# Mutating a minibinder against a TY-Chap N-terminal domain-containing protein

The target was a TY-Chap N-terminal domain-containing protein.

Target sequence: MQQQEHTAAVIARALDKLISEGTDGSYLIVAIDEVYFQFLSIGDLQQRWLYCEAVSNEFLPEGQKLEPEQITALTLLGFVETVETPNYSCDFNISDSAVLADIGRMTLQVFATIYLCPSDSEVDIDLHIEESPPELRLDD

Starting binder sequence: GSLFRPIIFNIPEPSEEATVSYEEEPGGIRTFRLRVGGRLLVVRMTVRSPEDEEIAEEIRRLFEEAARDPSLIEEAIERLKELREEARRR

Computed backbone of the complex, before any changes:
């Protein structure tokens, strides 16, 4: 109950940091075991969007695959699947910070009600802010 | 618990050269990143055993090879799925 609101707030703050500090190669991954959402910041400072992918049956382990009714529930939330996008994707227009909190709550609700993750699952929040030099190609 | 999480996603506006990076965190967690050909692959895994080290070394090779030859991306993705199943059986 309060734990879910705390986690949603942590996700919202991570999204805010991704938008404000992220460069090419930056991302946020929110995951419970092998079930995940991934976010990229797209657009410019005047028209900020988040590109989001939710894991599909292509990458889910055998015991966690979605049934057709669960896939339909994802599409009703605005997620789409195409040949070029092996996961389900959705774009979020970021008009203010309240949208980020809504996205944080949506990810937790989707874990629980669509991917059927147990309510006591540990949520892993992996924010990566890329600071690589322009000439990086491979590590030596 | 043991973690093996391969994540594959698209980069909607790709404009960069291939990059590969590796990070180690406390608790034996390693993160492998490959950005090439409009794709970003991220693997996070717990490395606790010699068998985990072998998997980690294979992921490193897969990513370095795909960075030099982007046509190998799909083969790398399929191999990551196989490695995930191998890791789960341990």
């Amino acid at each position: 109950m309060q734990q879910q609101e705390h986690t949603a707030a942590v996700i919202a703050r991570a999204l805010d940091k991704l938008i404000s500090e992220g460069t090419d190669g930056s991302y946020l991954i929110v995951a419970i075991d092998e079930v995940y959402f991934q976010f990229l910041s797209i657009g410019d400072l005047q028209q900020r969007w988040l590109y989001c992918e939710a894991v599909s049956n292509e990458f889910l382990p055998e015991g966690q695959k979605l049934e057709p009714e669960q896939i339909t529930a994802l599409t009703l939330l605005g997620f789409v699947e195409t040949v070029e996008t092996p996961n389900y994707s959705c774009d979020f227009n970021i008009s203010d910070s309240a949208v980020l909190a809504d996205i944080g709550r949506m990810t937790l609700q989707v874990f629980a009600t669509i991917y059927l993750c147990p309510s006591d699952s540990e949520v892993d929040i992996d924010l990566h802010i890329e600071e690589s030099p322009p000439e990086l190609r491979l590590d030596d | 618990g043991s973690l093996f999480r391969p994540i594959i996603f698209n980069i909607p506006e790709p404009s960069e050269e291939a990059t590969v990076s590796y990070e180690e965190e406390p608790g034996g967690i390693r993160t492998f990143r490959l950005r090439v050909g409009g794709r970003l692959l991220v693997v996070r895994m717990t490395v606790r055993s010699p068998e985990d080290e072998e998997i980690a070394e294979e992921i490193r090779r897969l990513f370095e090879e795909a960075a030099r030859d982007p046509s190998l991306i799909e083969e790398a993705i399929e191999r990551l799925k196989e490695l995930r199943e191998e890791a789960r059986r341990r």

Nothing was measured at the bench; all structures and effects on binding were computed predictions.

## Step 1: Phe4 to Asp, Ile8 to Gln, Arg33 to Ser

The prediction for these binder mutations: far worse binding than the starting design, which remained the current lead. The variant could not be placed reliably on the target. Binder Ile8, in the first strand, had rested against target Phe59, while binder Arg33 had packed against and hydrogen-bonded to target Tyr27 and His128. Serine was probably too short to do that job.

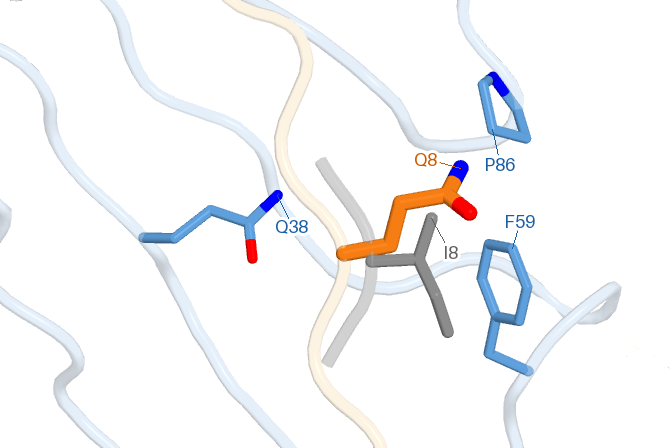
Ile8 to Gln, overlaid on the earlier pose, with the old side chain gray, the new one orange, and target Gln38, Phe59 and Pro86 blue. These views use one predicted model apiece and draw its polar contacts as dashes; the text counts only contacts that most of the models share.

## Step 2: Phe4 to Thr, Phe9 to Arg, Leu40 to Phe, Arg84 to Val

Modeling suggested that, with these mutations, the binder lost much of its affinity. No dependable pose emerged. Binder Phe9 had lain across target strand residues Tyr27, Gln38, Leu40 and Glu53, and a charged arginine may have suited that partly hydrophobic surface poorly.

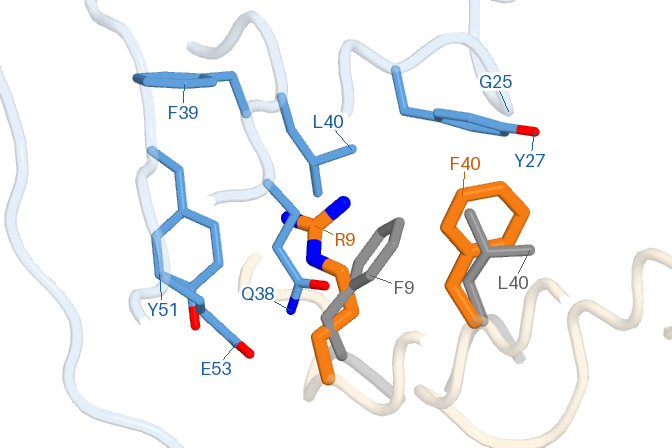
Phe9 to Arg and Leu40 to Phe, overlaid on the earlier pose beside target Tyr27, Gln38 and Leu40.

## Step 3: Ala18 to Arg, Arg44 to Leu, Ile77 to Val

As modeled, this combination appeared to impair binding severely, and its placement was uncertain. Arg44, on the binder's fourth strand, had formed salt bridges with target Asp124 and Asp126. Leucine offered that acidic pair no charge, making it a likelier cause than the other two mutations, at positions that had only grazed the target.

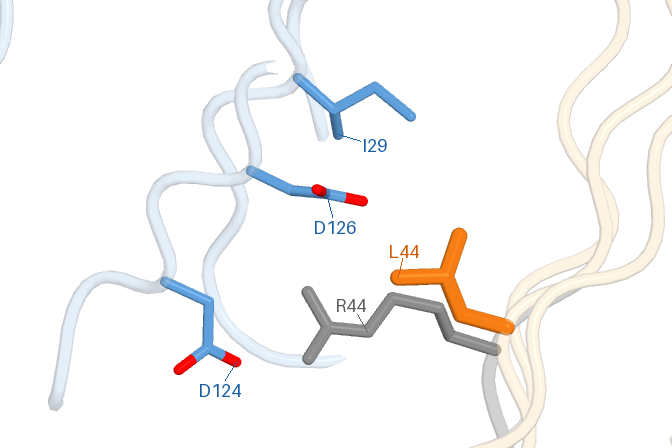
Arg44 to Leu near target Ile29, Asp124 and Asp126.

## Step 4: Phe4 to Tyr, Arg5 to Lys, Glu17 to Asp

With these mutations in place, the modeled binder plausibly bound worse. Binder Arg5 had paired with target Asp124 and hydrogen-bonded to the backbone of target Asp33. Lysine kept the charge but lacked arginine's broad hydrogen-bonding head; without a trustworthy pose, that explanation stayed tentative.

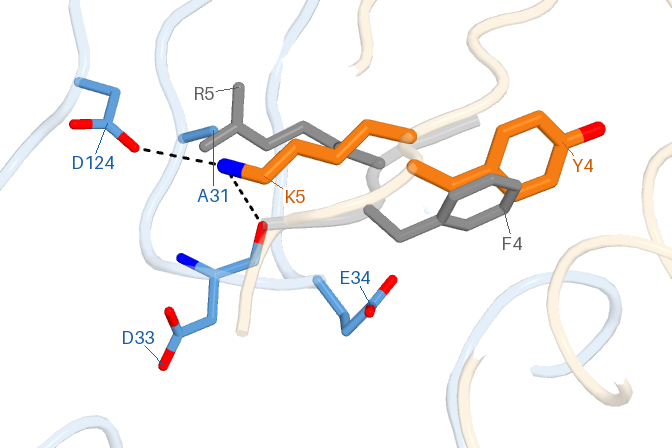
Arg5 to Lys and Phe4 to Tyr near target Asp33, Glu34 and Asp124.

## Step 5: Val20 to Gly, Leu40 to Lys, Ala67 to Thr

The predicted call on this set: far worse. No convincing complex was obtained. Binder Leu40 had leaned on target Tyr27, and binder Val20 on target Leu138. Adding charge at one hydrophobic contact and deleting the side chain at the other could both have hurt, and glycine may also have loosened the binder's second strand.

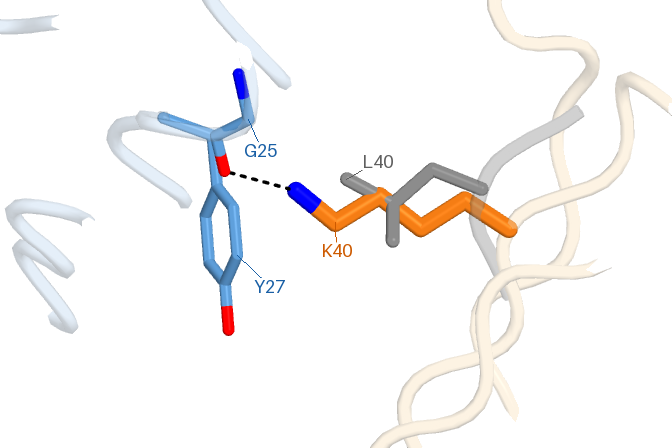
Binder Leu40 to Lys near target Gly25 and Tyr27.

## Step 6: Arg5 to His, Asn10 to Lys, Arg44 to Lys

Modeling suggested that these mutations cost the binder affinity. Its new Lys10 gained a salt bridge to target Glu84, but neither His5 nor Lys44 kept the bridge to target Asp124. Binder Ile8 also lost its backbone hydrogen bond to target Asn87. The losses apparently outweighed the gain.

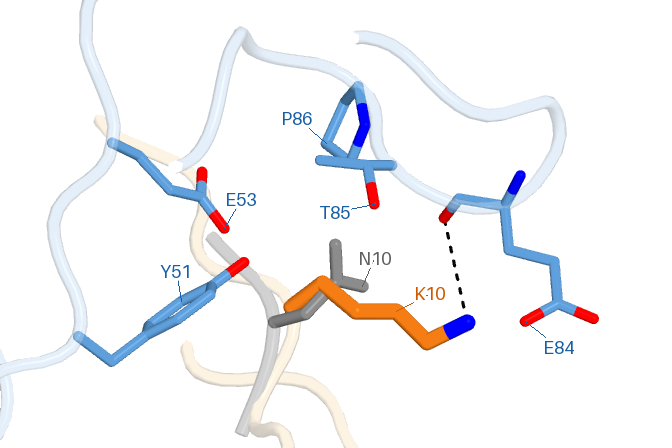
Asn10 to Lys near target Tyr51, Glu53 and Glu84.

## Step 7: Arg5 to His, Glu17 to Ala, Ala18 to Ile, Lys81 to Val

In the model, these changes appeared to impair binding. Val81, on the binder's second helix, still touched target Phe59 but gave up lysine's salt bridge and hydrogen bond to target Glu58. Binder His5 made only glancing contact, and binder Arg44 lost its bridge to target Asp124, suggesting poorer charge pairing overall.

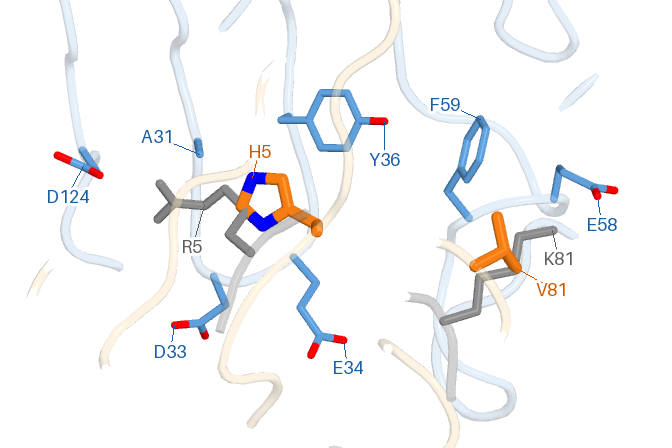
Arg5 to His and Lys81 to Val with target Asp33, Glu58, Phe59 and Asp124.

## Step 8: Arg5 to Leu, Arg35 to Asn, Val42 to Ala

Carrying this set, the binder was expected to bind worse. Its Asn35 no longer reached target Asp24, its smaller Ala42 lost target Ile29, and its Leu5 moved onto target Phe59. The binder shifted, breaking backbone hydrogen bonds from its first strand to target Glu53 and Asn87, so the damage seemed to spread beyond the mutated sites.

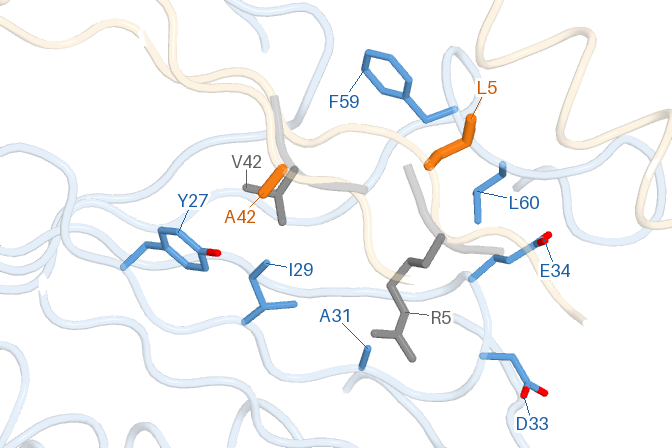
Arg5 to Leu and Val42 to Ala with target Tyr27, Ile29 and Phe59.

## Step 9: Asn10 to Arg, Glu16 to Arg, Leu41 to Val

The computed verdict on these mutations: worse. Binder Arg10 and Arg16 gained salt bridges to target Glu84 and Asp24, respectively. However, binder Ile8 lost its bond to target Asn87, and binder Pro12 traded target Tyr51 for Ile42. Binder position 41 made no lasting target contact, so any effect there was presumably indirect.

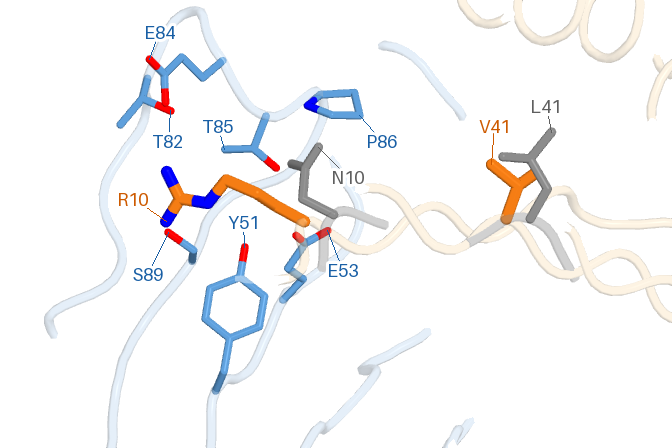
Asn10 to Arg and Leu41 to Val with target Tyr51, Glu53 and Glu84.

## Step 10: Arg5 to His, Phe9 to Asn, Arg84 to Phe

Modeling suggested that the binder roughly retained its affinity after these mutations, and the starting design stayed the current lead. Binder Asn9 gave up the ring's broad packing. In a shifted pose, though, binder His5 lay against target Ile29, Ala31 and Tyr36, binder Phe84 met target Phe59, and binder Glu78 escaped the like charge of target Glu58. Together these may have compensated.

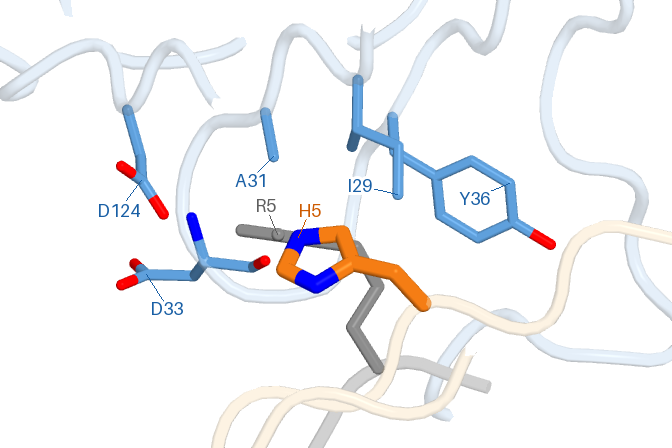
Arg5 to His near target Ile29, Ala31 and Tyr36, with the old binder overlaid on the new pose.

## Step 11: Glu16 to Arg, Arg33 to Leu, Glu78 to Tyr

When modeled, this trio appeared to weaken binding greatly, and it gave no reliable pose. Binder Tyr78 removed a potentially repulsive charge, but binder Leu33 could not supply arginine's hydrogen bonds to target Tyr27 and His128. As in step 1, losing Arg33 was a reasonable suspect, though it was not tested alone.

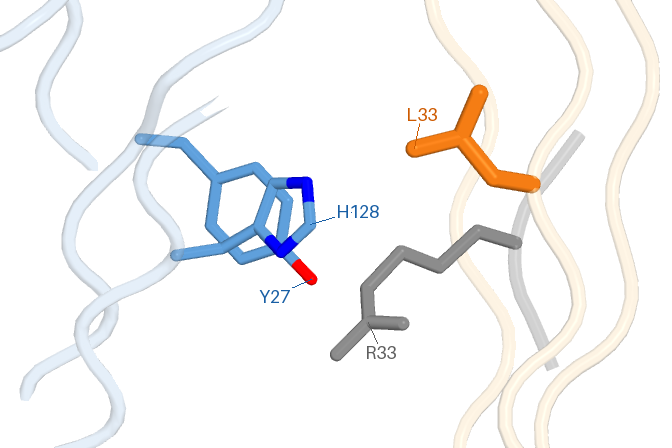
Arg33 to Leu near target Tyr27 and His128.

## Step 12: Phe9 to Leu, Glu13 to Arg, Glu16 to Arg, Arg39 to Phe

With these substitutions, the modeled binder plausibly held the target less well. Binder Leu9 kept target Gln38 and Leu40 but lost Tyr27 and Glu53, and hydrogen bonds to target Asp33 and Asn87 disappeared. The other mutated positions made no stable contact. Unlike in step 10, nothing evidently made up for the missing ring.

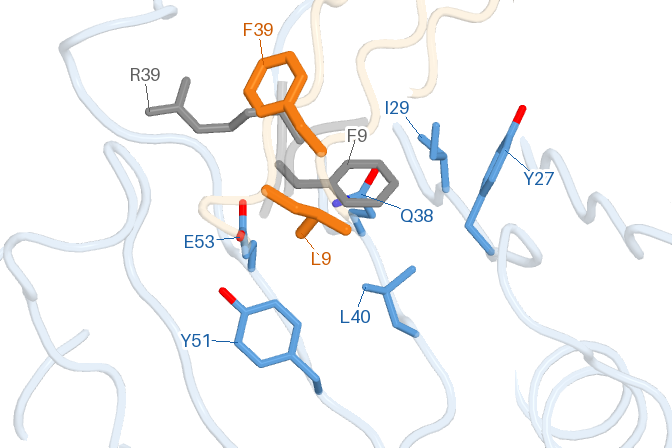
Phe9 to Leu and Arg39 to Phe with target Tyr27, Gln38 and Leu40.

## Step 13: Ile7 to Tyr, Asn10 to Arg, Ile11 to Leu, Glu16 to Arg

The prediction for this combination: far better, and all four mutations passed into the current lead. Binder Tyr7 kept target Ile29 and Tyr36 while extending to Gln38. Binder Arg10 kept the backbone bond to target Glu53, packed against target Glu84 and Thr85, and formed a salt bridge with that Glu84. Binder Phe9 and Pro12 gained target Ile29 and Ile42, respectively, although binder Arg5 let go of target Ala31 and Asp124.

Binder Leu11 and Arg16 made little or no contact. Because both new arginines had also appeared in step 9, fuller packing around Tyr7 was an attractive explanation, but no variant isolated it.

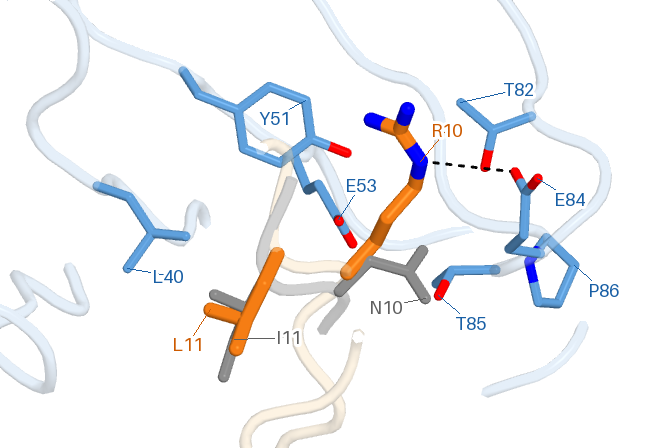
Asn10 to Arg and Ile11 to Leu near target Leu40, Glu53, Glu84 and Thr85.

## Step 14: Phe9 to Val, Arg33 to Lys, Arg84 to Leu, Arg88 to Glu

Modeling suggested that these mutations sharply lowered affinity relative to the new lead. The pose was unresolved. Valine was probably too small to replace binder Phe9 across the target's strands, and binder Glu88 reversed a charge that had paired with target Glu34, possibly turning attraction into repulsion.

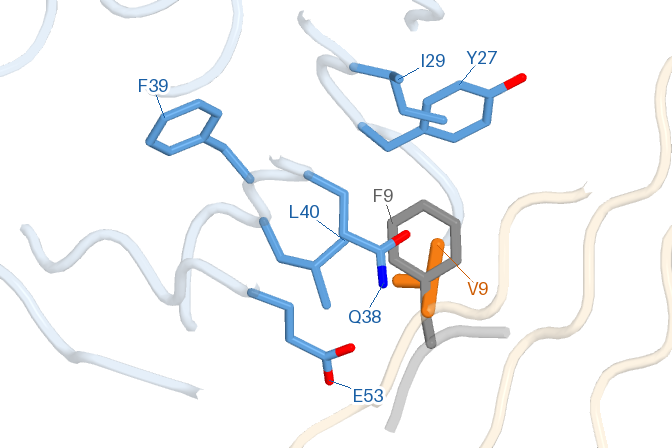
Phe9 to Val near target Tyr27, Ile29, Gln38 and Leu40.

## Step 15: Tyr7 to Lys, Leu11 to Gly, Pro12 to Phe, Arg84 to His

This set, once modeled, appeared to impair binding badly, leaving no credible pose. Binder Lys7 removed the ring that had covered target Ile29, Tyr36 and Gln38. Adding glycine and removing proline may also have slackened the binder loop that had rested on target Ile42 and Tyr51.

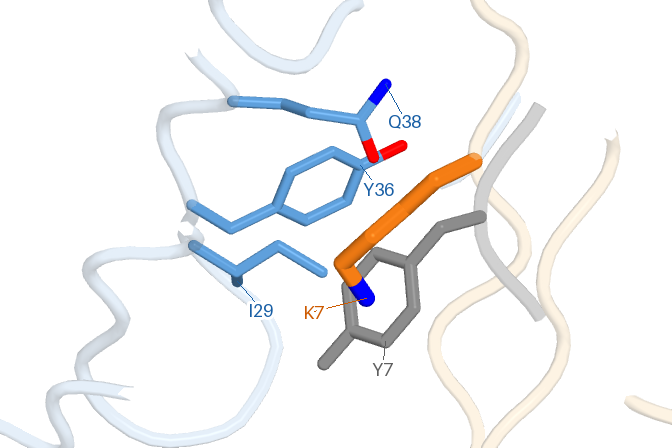
Tyr7 to Lys near target Ile29, Tyr36 and Gln38.

## Step 16: Phe9 to Met, Arg10 to Phe, Glu13 to Pro

With these mutations present, the binder was expected to bind far worse. It shifted on the target, and its Met9 lost target Leu40. Binder Phe10 settled on target Thr85 and Pro86, lacking both the salt bridge to target Glu84 and the backbone bond to target Glu53. The first strand had probably lost part of its anchorage.

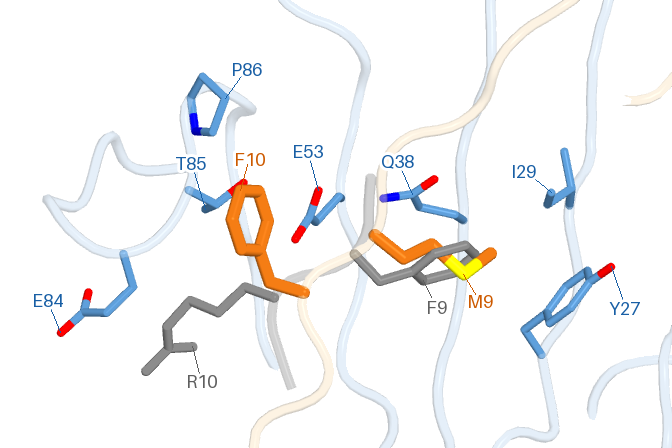
Arg10 to Phe and Phe9 to Met with target Tyr27, Glu53, Thr85 and Pro86.

## Step 17: Arg5 to Gln, Arg33 to Lys, Arg35 to Tyr, Arg39 to Gln

The computed call on these replacements: far worse. Binder Lys33 still hydrogen-bonded to target His128 but no longer to Tyr27, and binder Tyr35 left target Asp24 for Glu130. The pose moved, costing binder Arg10 its backbone bond to target Glu53 and binder Pro12 its packing. Positive charge alone may not have sufficed at binder position 33.

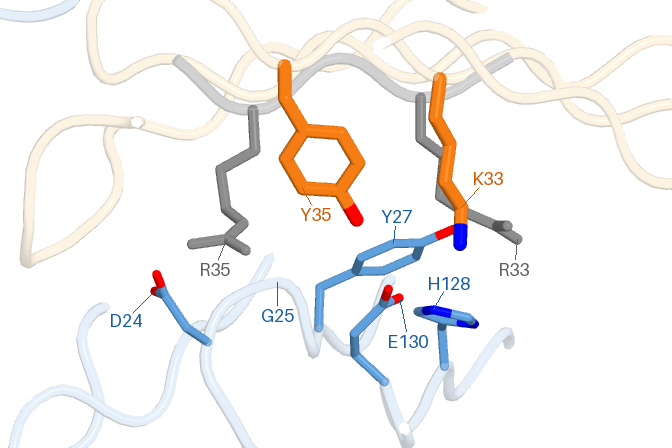
Arg33 to Lys and Arg35 to Tyr near target Asp24, Tyr27, His128 and Glu130.

## Step 18: Arg10 to Phe, Arg48 to Glu, Arg84 to Gln

Modeling suggested that the binder gained affinity with these mutations, and all three joined the current lead. Binder Phe10 packed against target Tyr51 and Glu84 while keeping the backbone bond to target Glu53. The contrast with step 16 suggested that this ring's value depended on its surroundings, perhaps including an intact binder Phe9.

Binder Gln84 exchanged contacts with target Glu58 and Phe59 for a hydrogen bond to target Glu34, and binder Glu48 made no persistent contact. The gain could not be assigned to one mutation.

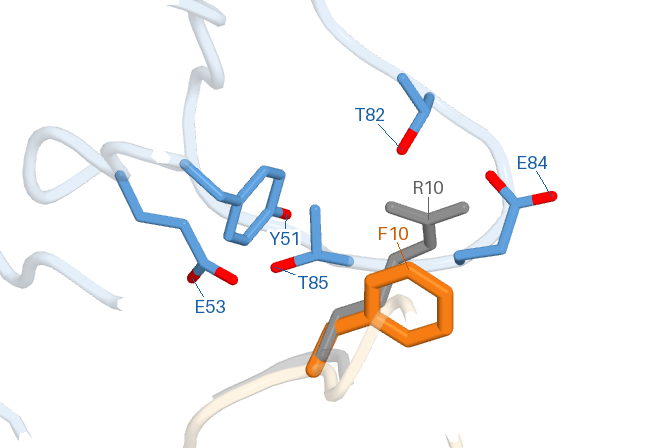
Arg10 to Phe near target Tyr51, Glu53 and Glu84.

## Step 19: Glu13 to Arg, Glu17 to Lys, Lys81 to Leu

As modeled, these mutations appeared to impair binding, and they were not kept. Like valine earlier, binder Leu81 retained target Phe59 but lost the salt bridge to target Glu58. Binder Lys17 brought a like charge near target Arg137, and binder Phe10 slid from target Tyr51 and Glu84 to Phe59 and Pro86. Any of these could have contributed.

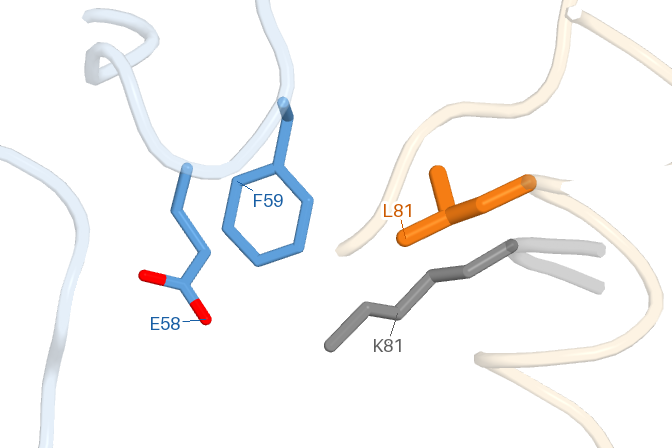
Lys81 to Leu near target Glu58 and Phe59.

## The resulting design and what the target favored

The best design came from step 18 and was predicted to bind far better than the start. It carried Ile7 to Tyr, Asn10 to Phe, Ile11 to Leu, Glu16 to Arg, Arg48 to Glu and Arg84 to Gln.

Final binder sequence: GSLFRPYIFFLPEPSREATVSYEEEPGGIRTFRLRVGGRLLVVRMTVESPEDEEIAEEIRRLFEEAARDPSLIEEAIERLKELQEEARRR

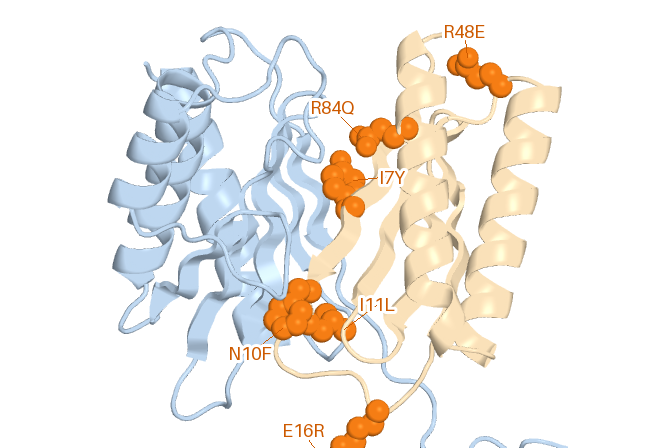
The final complex, with the target pale blue, the binder pale orange, and side chains that differ from the start as orange spheres.

The predictions favored a first binder strand held by backbone hydrogen bonds, from Ile8 to target Gln38 and from position 10 to target Glu53, and lined with aromatic side chains. Binder Tyr7 covered target Ile29 and Tyr36, Phe9 spanned target Tyr27, Ile29, Gln38 and Leu40, and Phe10 joined Pro12 on target Tyr51.

Around that core, they favored long, positive binder side chains with specific partners: Arg33 with target Tyr27 and His128, Arg44 with target Asp124 and Asp126, Lys81 with target Glu58, Arg88 with target Glu34, and Arg5 with the backbone of target Asp33. Extra positive charge was no general remedy, and binder position 84 accepted a neutral glutamine.

Since mutations always came in groups, these preferences remained inferences. The predictions argued against replacing binder Arg33, putting hydrophobic residues at binder positions 44 or 81, removing the Phe9 ring without compensating contacts, or pulling the first strand away from target Glu53.